Designing a minibinder against an NAD-dependent protein deacetylase

The target is an NAD-dependent protein deacetylase from Actinomycetota, possibly a single domain of it. Its site is built mostly from loops and mixes exposed nonpolar side chains with charged ones.

Target sequence: MLARPLDDQLDDLASLINGRSWTALTGAGISTDSGIPDYRGPESPRATPMMYDEFVGSHKARQRYWARSFLGWPRMRTAEPNAGHRALAELAAYGLNGLITQNVDGLHHAAGSEPVIDLHGRITKIICLDCGQLTERADHQQRLLDLNPQIAGSEEDLRHAEFRPDGDAVVDDWSDFRVAPCLNCGGVLKPDVIFFGESVPKERVQRCYDLIDSSEALLVAGSSLAVMSGLRFVRHDARRGRPVIIVNRGATRGDDLANLRIDAGTSEVLTGLVARLRDGYRPVGH

Starting minibinder, 86 residues: DDDDDDGEPVFSRSKLQRLIDMAKDDPDAMEDLFNFILTYGNSSDVKNLFDLLSPRNQRALVRYLNRDREIYPGYDAALEYLKRRV

Computed backbone of the complex, before any changes:
Amino acid sequence: MLARPLDDQLDDLASLINGRSWTALTGAGISTDSGIPDYRGPESPRATPMMYDEFVGSHKARQRYWARSFLGWPRMRTAEPNAGHRALAELAAYGLNGLITQNVDGLHHAAGSEPVIDLHGRITKIICLDCGQLTERADHQQRLLDLNPQIAGSEEDLRHAEFRPDGDAVVDDWSDFRVAPCLNCGGVLKPDVIFFGESVPKERVQRCYDLIDSSEALLVAGSSLAVMSGLRFVRHDARRGRPVIIVNRGATRGDDLANLRIDAGTSEVLTGLVARLRDGYRPVGH
Amino acid sequence: DDDDDDGEPVFSRSKLQRLIDMAKDDPDAMEDLFNFILTYGNSSDVKNLFDLLSPRNQRALVRYLNRDREIYPGYDAALEYLKRRV
Repeated sequence: MLARPLDDQLDDLASLINGRSWTALTGAGISTDSGIPDYRGPESPRATPMMYDEFVGSHKARQRYWARSFLGWPRMRTAEPNAGHRALAELAAYGLNGLITQNVDGLHHAAGSEPVIDLHGRITKIICLDCGQLTERADHQQRLLDLNPQIAGSEEDLRHAEFRPDGDAVVDDWSDFRVAPCLNCGGVLKPDVIFFGESVPKERVQRCYDLIDSSEALLVAGSSLAVMSGLRFVRHDARRGRPVIIVNRGATRGDDLANLRIDAGTSEVLTGLVARLRDGYRPVGH
Repeated sequence: DDDDDDGEPVFSRSKLQRLIDMAKDDPDAMEDLFNFILTYGNSSDVKNLFDLLSPRNQRALVRYLNRDREIYPGYDAALEYLKRRV
């Protein structure tokens, strides 16, 4: 199939955005150039994804989760924003009212974007399920190391086994792994991310709608929109007759709702948009 | 031939049942469950899920996968198998 030249598509995108306020909705596709696989990506050892009720109801499940999180944290900590993240931060000067992200990697914040609504939370935070205290994941890493001296000399070997590209064998018996309790109340600590079966807080959803309602267009970048929590916002703006743009390599659940659909990498498209607006931008409102 | 399902299930039947129960007949939650299983599982998991679903939700799964098949590569044979059973 002969696709339209990308430059023509970028011209259309810039024309649609110029003079309008807009919201961005981002997913995993924007972070692939940063070397972050899908949070439960295909190259990591295959455990079934953690469910909320399993985590809450099973100490053994918490042991397994925290052990694997402990081993994976150094890799996650070192990821850096890519050109797409940086382009979105720059686009704040060109009508971007704010960002809603499905990602938990914190890279929009690291690139300087503001405001950012972390729809599914952030892996850099820990929440106590009993008292609500919020603490830093980085501090939690040291707590887990202190509680589990038996793995201190074996960390790199265990990490290589857990996260190898050919990644077959995984240690699955974590019964000796000690999890860290809340220092305030002794309660159960969970990463401040939304697990499957866990509801996004209503006030966070309302903040997303408020942002979208204050904007004249919605741009989706790097999301297949397979998860209802993101697709809902696309449907919302489509029903209101507001322009929806979708930038994604590959099909999305929102393709039939898009006024402009660009099948390309997010870094390339967003940097191209910046370049076009930099020279001919018309401020919103006047 | 068309049996390209060479993986063991990723999800136990008891885990699948708990996921179904968590959806509580909410159509949006059910579609999120379909996405979850299609993303992290394989054809064996989808067939096991189908077997545990009500007839109404079996039809919903088939409609979901048929509508969005381009997002979920590798399920064409499973989709045809399931279509014959709704």

All structures and binding effects described here are computed rather than measured.

Three binder helices meet the site. Helix 1 lies against target M51 and F196 and forms salt bridges with D53 and E54. Helix 2 covers target P49, F196, A226 and M228, and helix 4 sits by target A251, T252 and R253. Each step changes the baseline, meaning the best design so far, and is compared with it.

The first change, D68→A in helix 4, shifts predicted binding unfavorably when placed in the baseline. The aspartate rests against target R253 and forms a salt bridge with it, whereas alanine, short and uncharged, makes no lasting contact. Binder L33 also loses target F196. D68 stays.

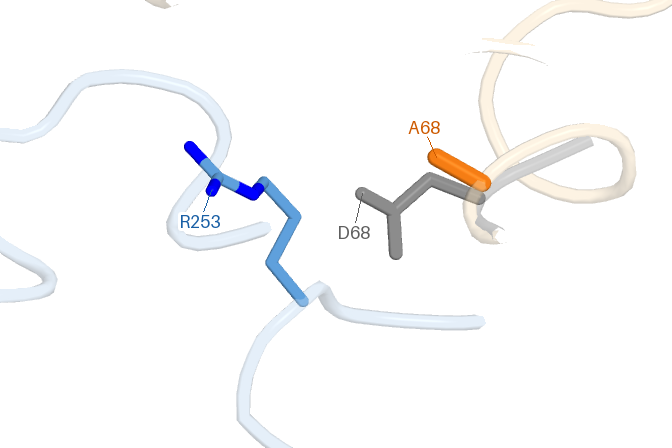
D68→A beside target R253, with the old side chain in gray, the new one in orange and the target residue in blue. These views use one predicted model apiece and draw its polar contacts as dashes; the text counts only contacts that most of the models share.

All told, the variant with D28→F in helix 2 and R67→W and D68→E in helix 4 is predicted to bind much more weakly. F28 still meets target M228, and E68 keeps the packing and salt bridge with target R253. W67 removes a like charge near that arginine and only grazes target D256. These contacts do not explain the loss, and all three changes are dropped.

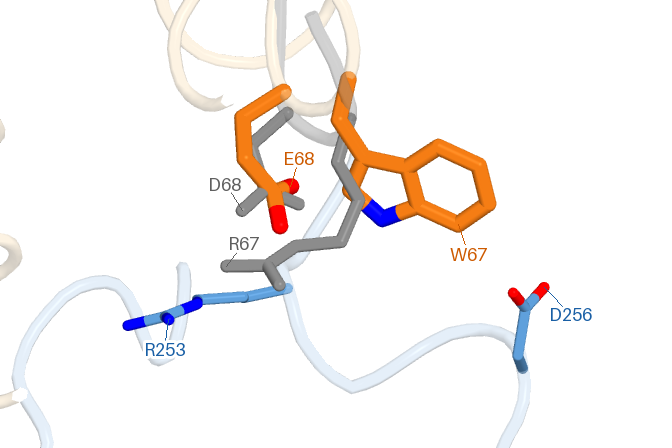
D68→E and R67→W with target R253 and D256.

Combining K15→E in helix 1 with Q58→R and R67→D in helix 4 has a roughly neutral influence on modelled binding. Position 15 gives up its packing on target M51 and its salt bridge with E54, while position 58 has no steady contact either way. Relief of the repulsion between binder R67 and target R253 may offset the loss. The baseline stands.

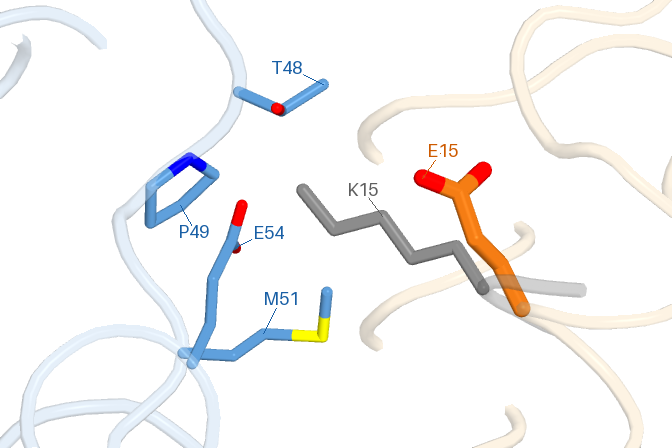
K15→E with target T48, P49, M51 and E54.

L19→M, placed in helix 1, leaves predicted binding about where it was. Both nonpolar side chains lie against target M51 and F196, so methionine probably does the same job. Binder Y40 gains contact with target Y39, but the change is not kept.

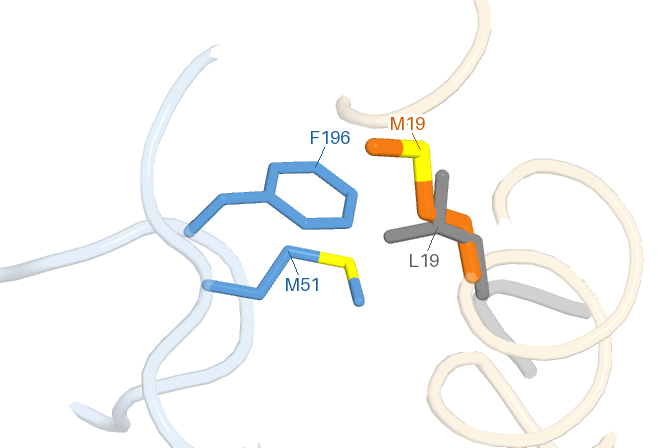
L19→M with target M51 and F196.

The variant with K15→R and R18→V in helix 1 and Y40→L in helix 2 is expected to bind far more weakly. In the baseline, K15 and R18 pair with target E54 and D53, and Y40 rests on target P49. The variant cannot be placed reliably on the target, so its contacts are unknown and no single change can be blamed. It is set aside.

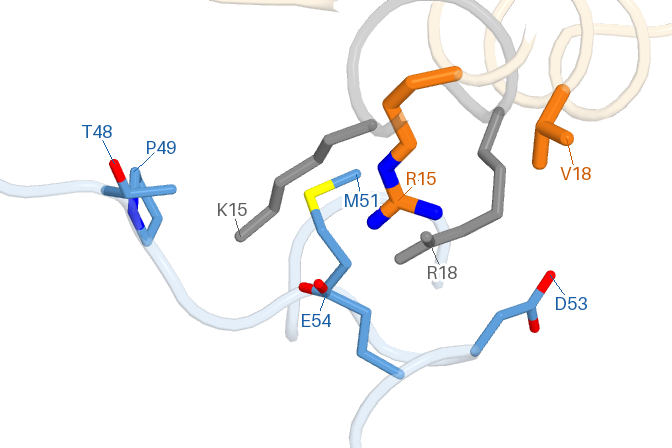
K15→R and R18→V with target M51, D53, E54 and nearby residues.

Introducing D28→R and F36→L in helix 2 with I71→E in helix 4 strongly disfavors computed binding. Beforehand, D28 touches target M228, F36 spans target P49 and F196, and I71 lies along target A251 to R253. Losing a ring and placing charge at a nonpolar position could both be costly, but the new binding geometry is too uncertain to tell. None is kept.

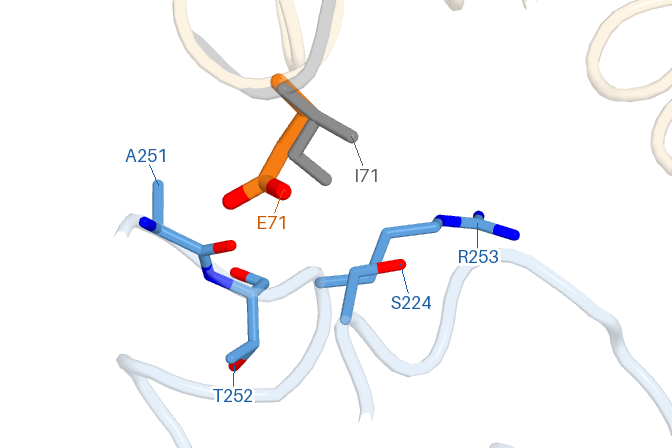
I71→E, laid onto the earlier design's pose, with target S224, A251, T252 and R253.

D68→Q, when placed in the baseline, shifts predicted binding sharply for the worse. Neutral glutamine loses the salt bridge and only brushes target T252 and R253. Binder Y40 gains target Y39, and binder R67 no longer sits close to R253, but this apparently does not compensate. The contacts leave unclear why glutamine fares worse than alanine. D68 remains.

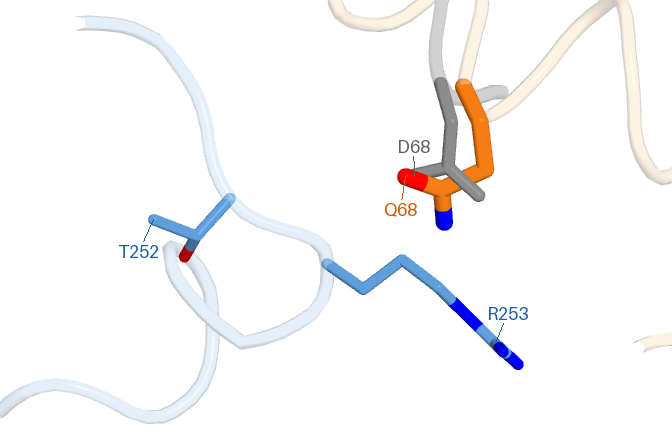
D68→Q with target T252 and R253.

Overall, the Y64→Q variant is modelled to bind more weakly. This helix 4 tyrosine lies against target R253, which glutamine scarcely reaches, suggesting that the ring supplies useful surface. Binder E31 gains a salt bridge with target R235, and binder D32 and Y40 pick up target V227 and T48, while binder L33 loses target F196. The tyrosine is retained.

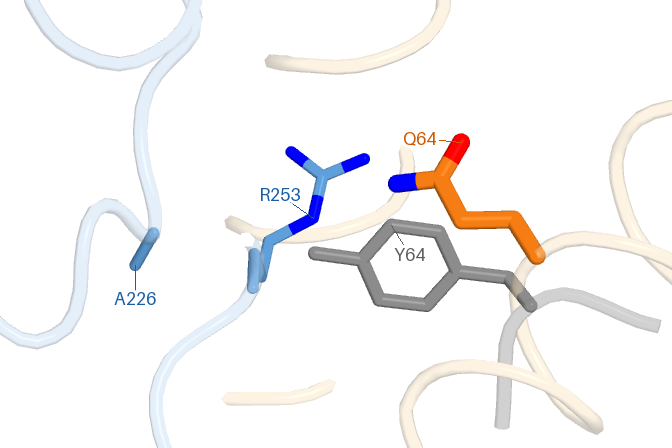
Y64→Q with target A226 and R253.

D68→W within the binding region favors predicted binding. Tryptophan gives up the salt bridge but stays packed against target R253, plausibly because an aromatic face suits arginine's flat, positively charged end. Binder R67 also trades its closeness to R253 for a salt bridge with target D256, although binder L33 loses target F196. This design becomes the baseline.

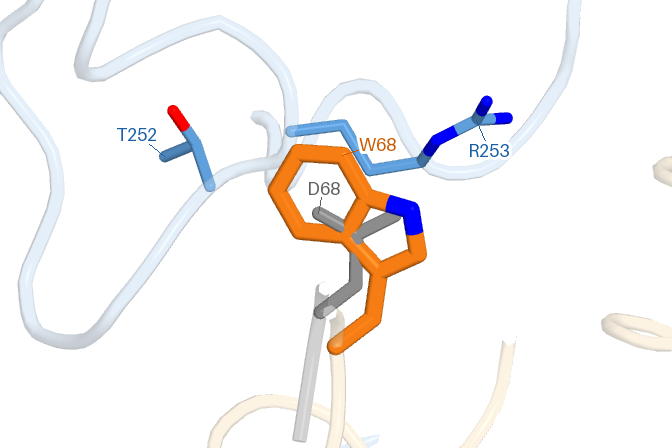
D68→W with target T252 and R253.

Y40→F in helix 2 with Y64→F and E70→D in helix 4 leaves computed binding near that of the new baseline. Position 40 keeps target P49 and exchanges Y39 for the target's R40. Position 64 goes from light contact to packing against target R253, and position 70 still only skims target A251. These conservative changes are not carried forward.

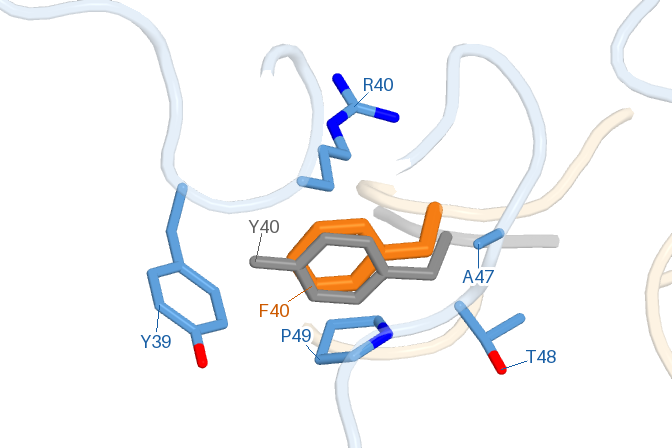
Y40→F with target Y39, R40, P49 and nearby residues.

Taken together, K15→A, D28→V and F36→T give a variant predicted to bind much more weakly. A15 loses the salt bridge with target E54 and most of its contact with M51. T36 keeps target F196 but loses P49, while V28 still meets target M228. The shorter side chains at 15 and 36 are plausible causes, though neither is tested alone. The baseline holds.

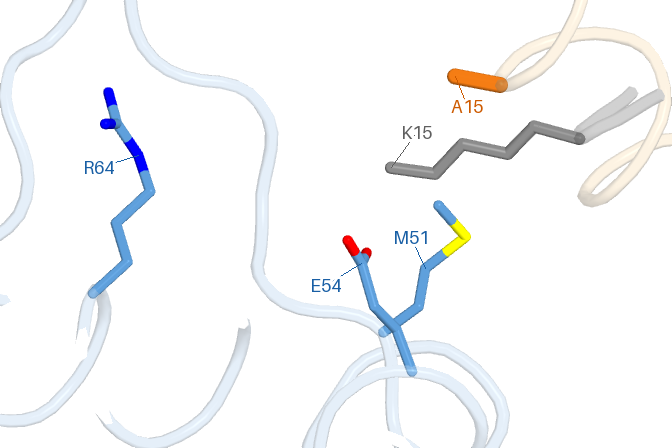
K15→A with target M51, E54 and R64.

W68→Y has an essentially neutral influence on modelled binding. Tyrosine lies against target R253 as tryptophan does, which suggests that either ring can serve. W68 stays in the baseline.

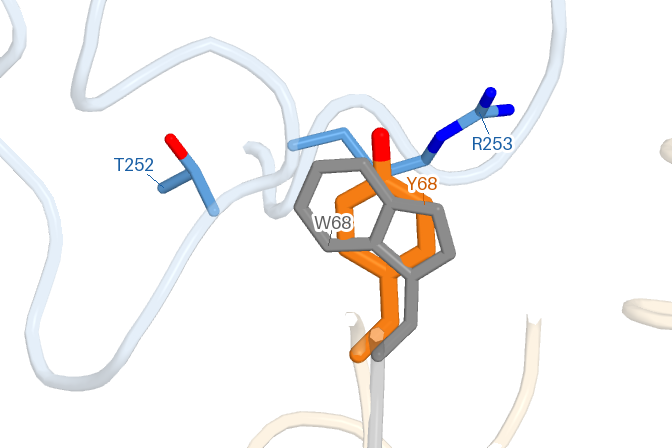
W68→Y with target T252 and R253.

D5→P, L19→G and W68→Y, placed together in the baseline, shift predicted binding favorably. Position 5, in the N-terminal loop, has no lasting contact before or after, and Y68 keeps target R253. G19 retains little of leucine's contact with target M51 and F196, but binder R18 now packs against target M51 and E54, and binder V10 reaches target T48. Removing the leucine may let helix 1 settle differently. Since W68→Y alone is neutral, the gain probably involves the other changes, but this step cannot separate them. All three are carried forward.

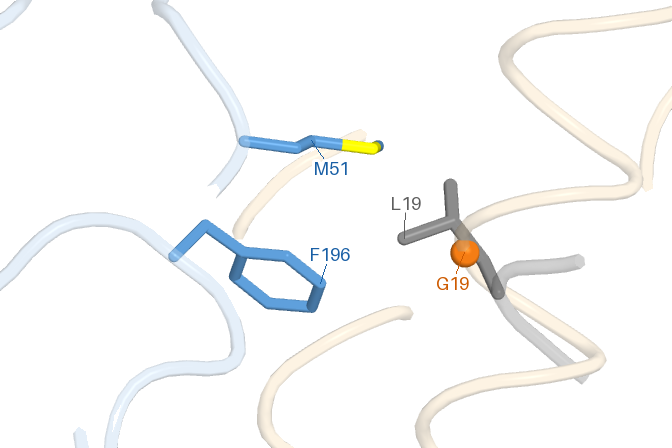
L19→G with target M51 and F196.

The Y72→N variant, altered in the loop after helix 4, is expected to bind far more weakly. Tyrosine makes only glancing contact with target A226, yet with asparagine no dependable placement emerges. So slight a contact does not explain the loss, and the ring may instead support the binder's own structure. Y72 is kept.

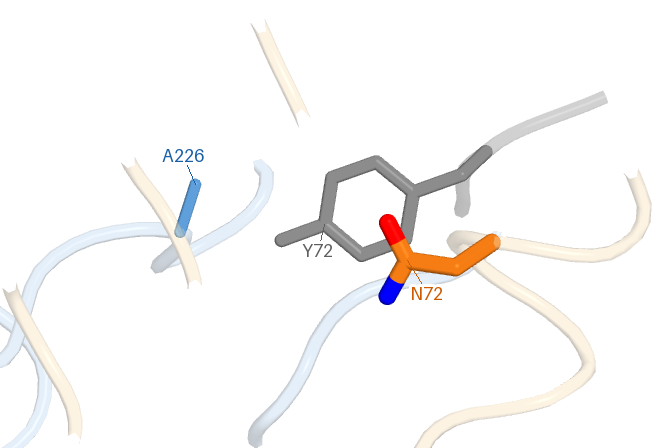
Y72→N with target A226.

The best design overall carries D5→P, L19→G and D68→Y relative to the start. Its predicted binding is far better, and its interface is modelled with confidence.

Final sequence: DDDDPDGEPVFSRSKLQRGIDMAKDDPDAMEDLFNFILTYGNSSDVKNLFDLLSPRNQRALVRYLNRYREIYPGYDAALEYLKRRV

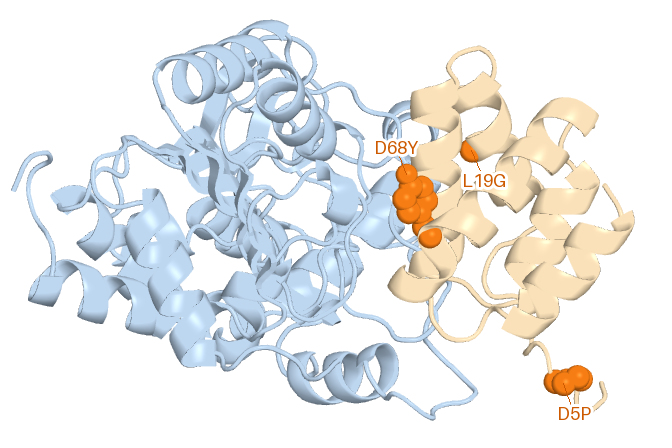
The final complex, with the target in pale blue, the binder in pale orange and side chains that differ from the start as orange spheres.

The predictions favor a binder that surrounds target R253 with an aromatic ring at position 68, nonpolar I71 and a salt bridge from E31. On helix 2, the favored design uses the large hydrophobic side chains of L33, F36 and Y40 to cover target P49, M51 and F196, while D32 hydrogen bonds to the backbone of target M228. On helix 1, K15 pairs with target E54 and hydrogen bonds to T48 and the P49 backbone, with binder R18 and M22 packing against target M51. Binder position 19 accepts leucine or methionine, and glycine in the combination tried.

The predictions argue against alanine or glutamine at binder position 68, glutamine at 64 and asparagine at 72. Removing the rings at 36 or 40 also looks risky, although that evidence comes only from combined changes.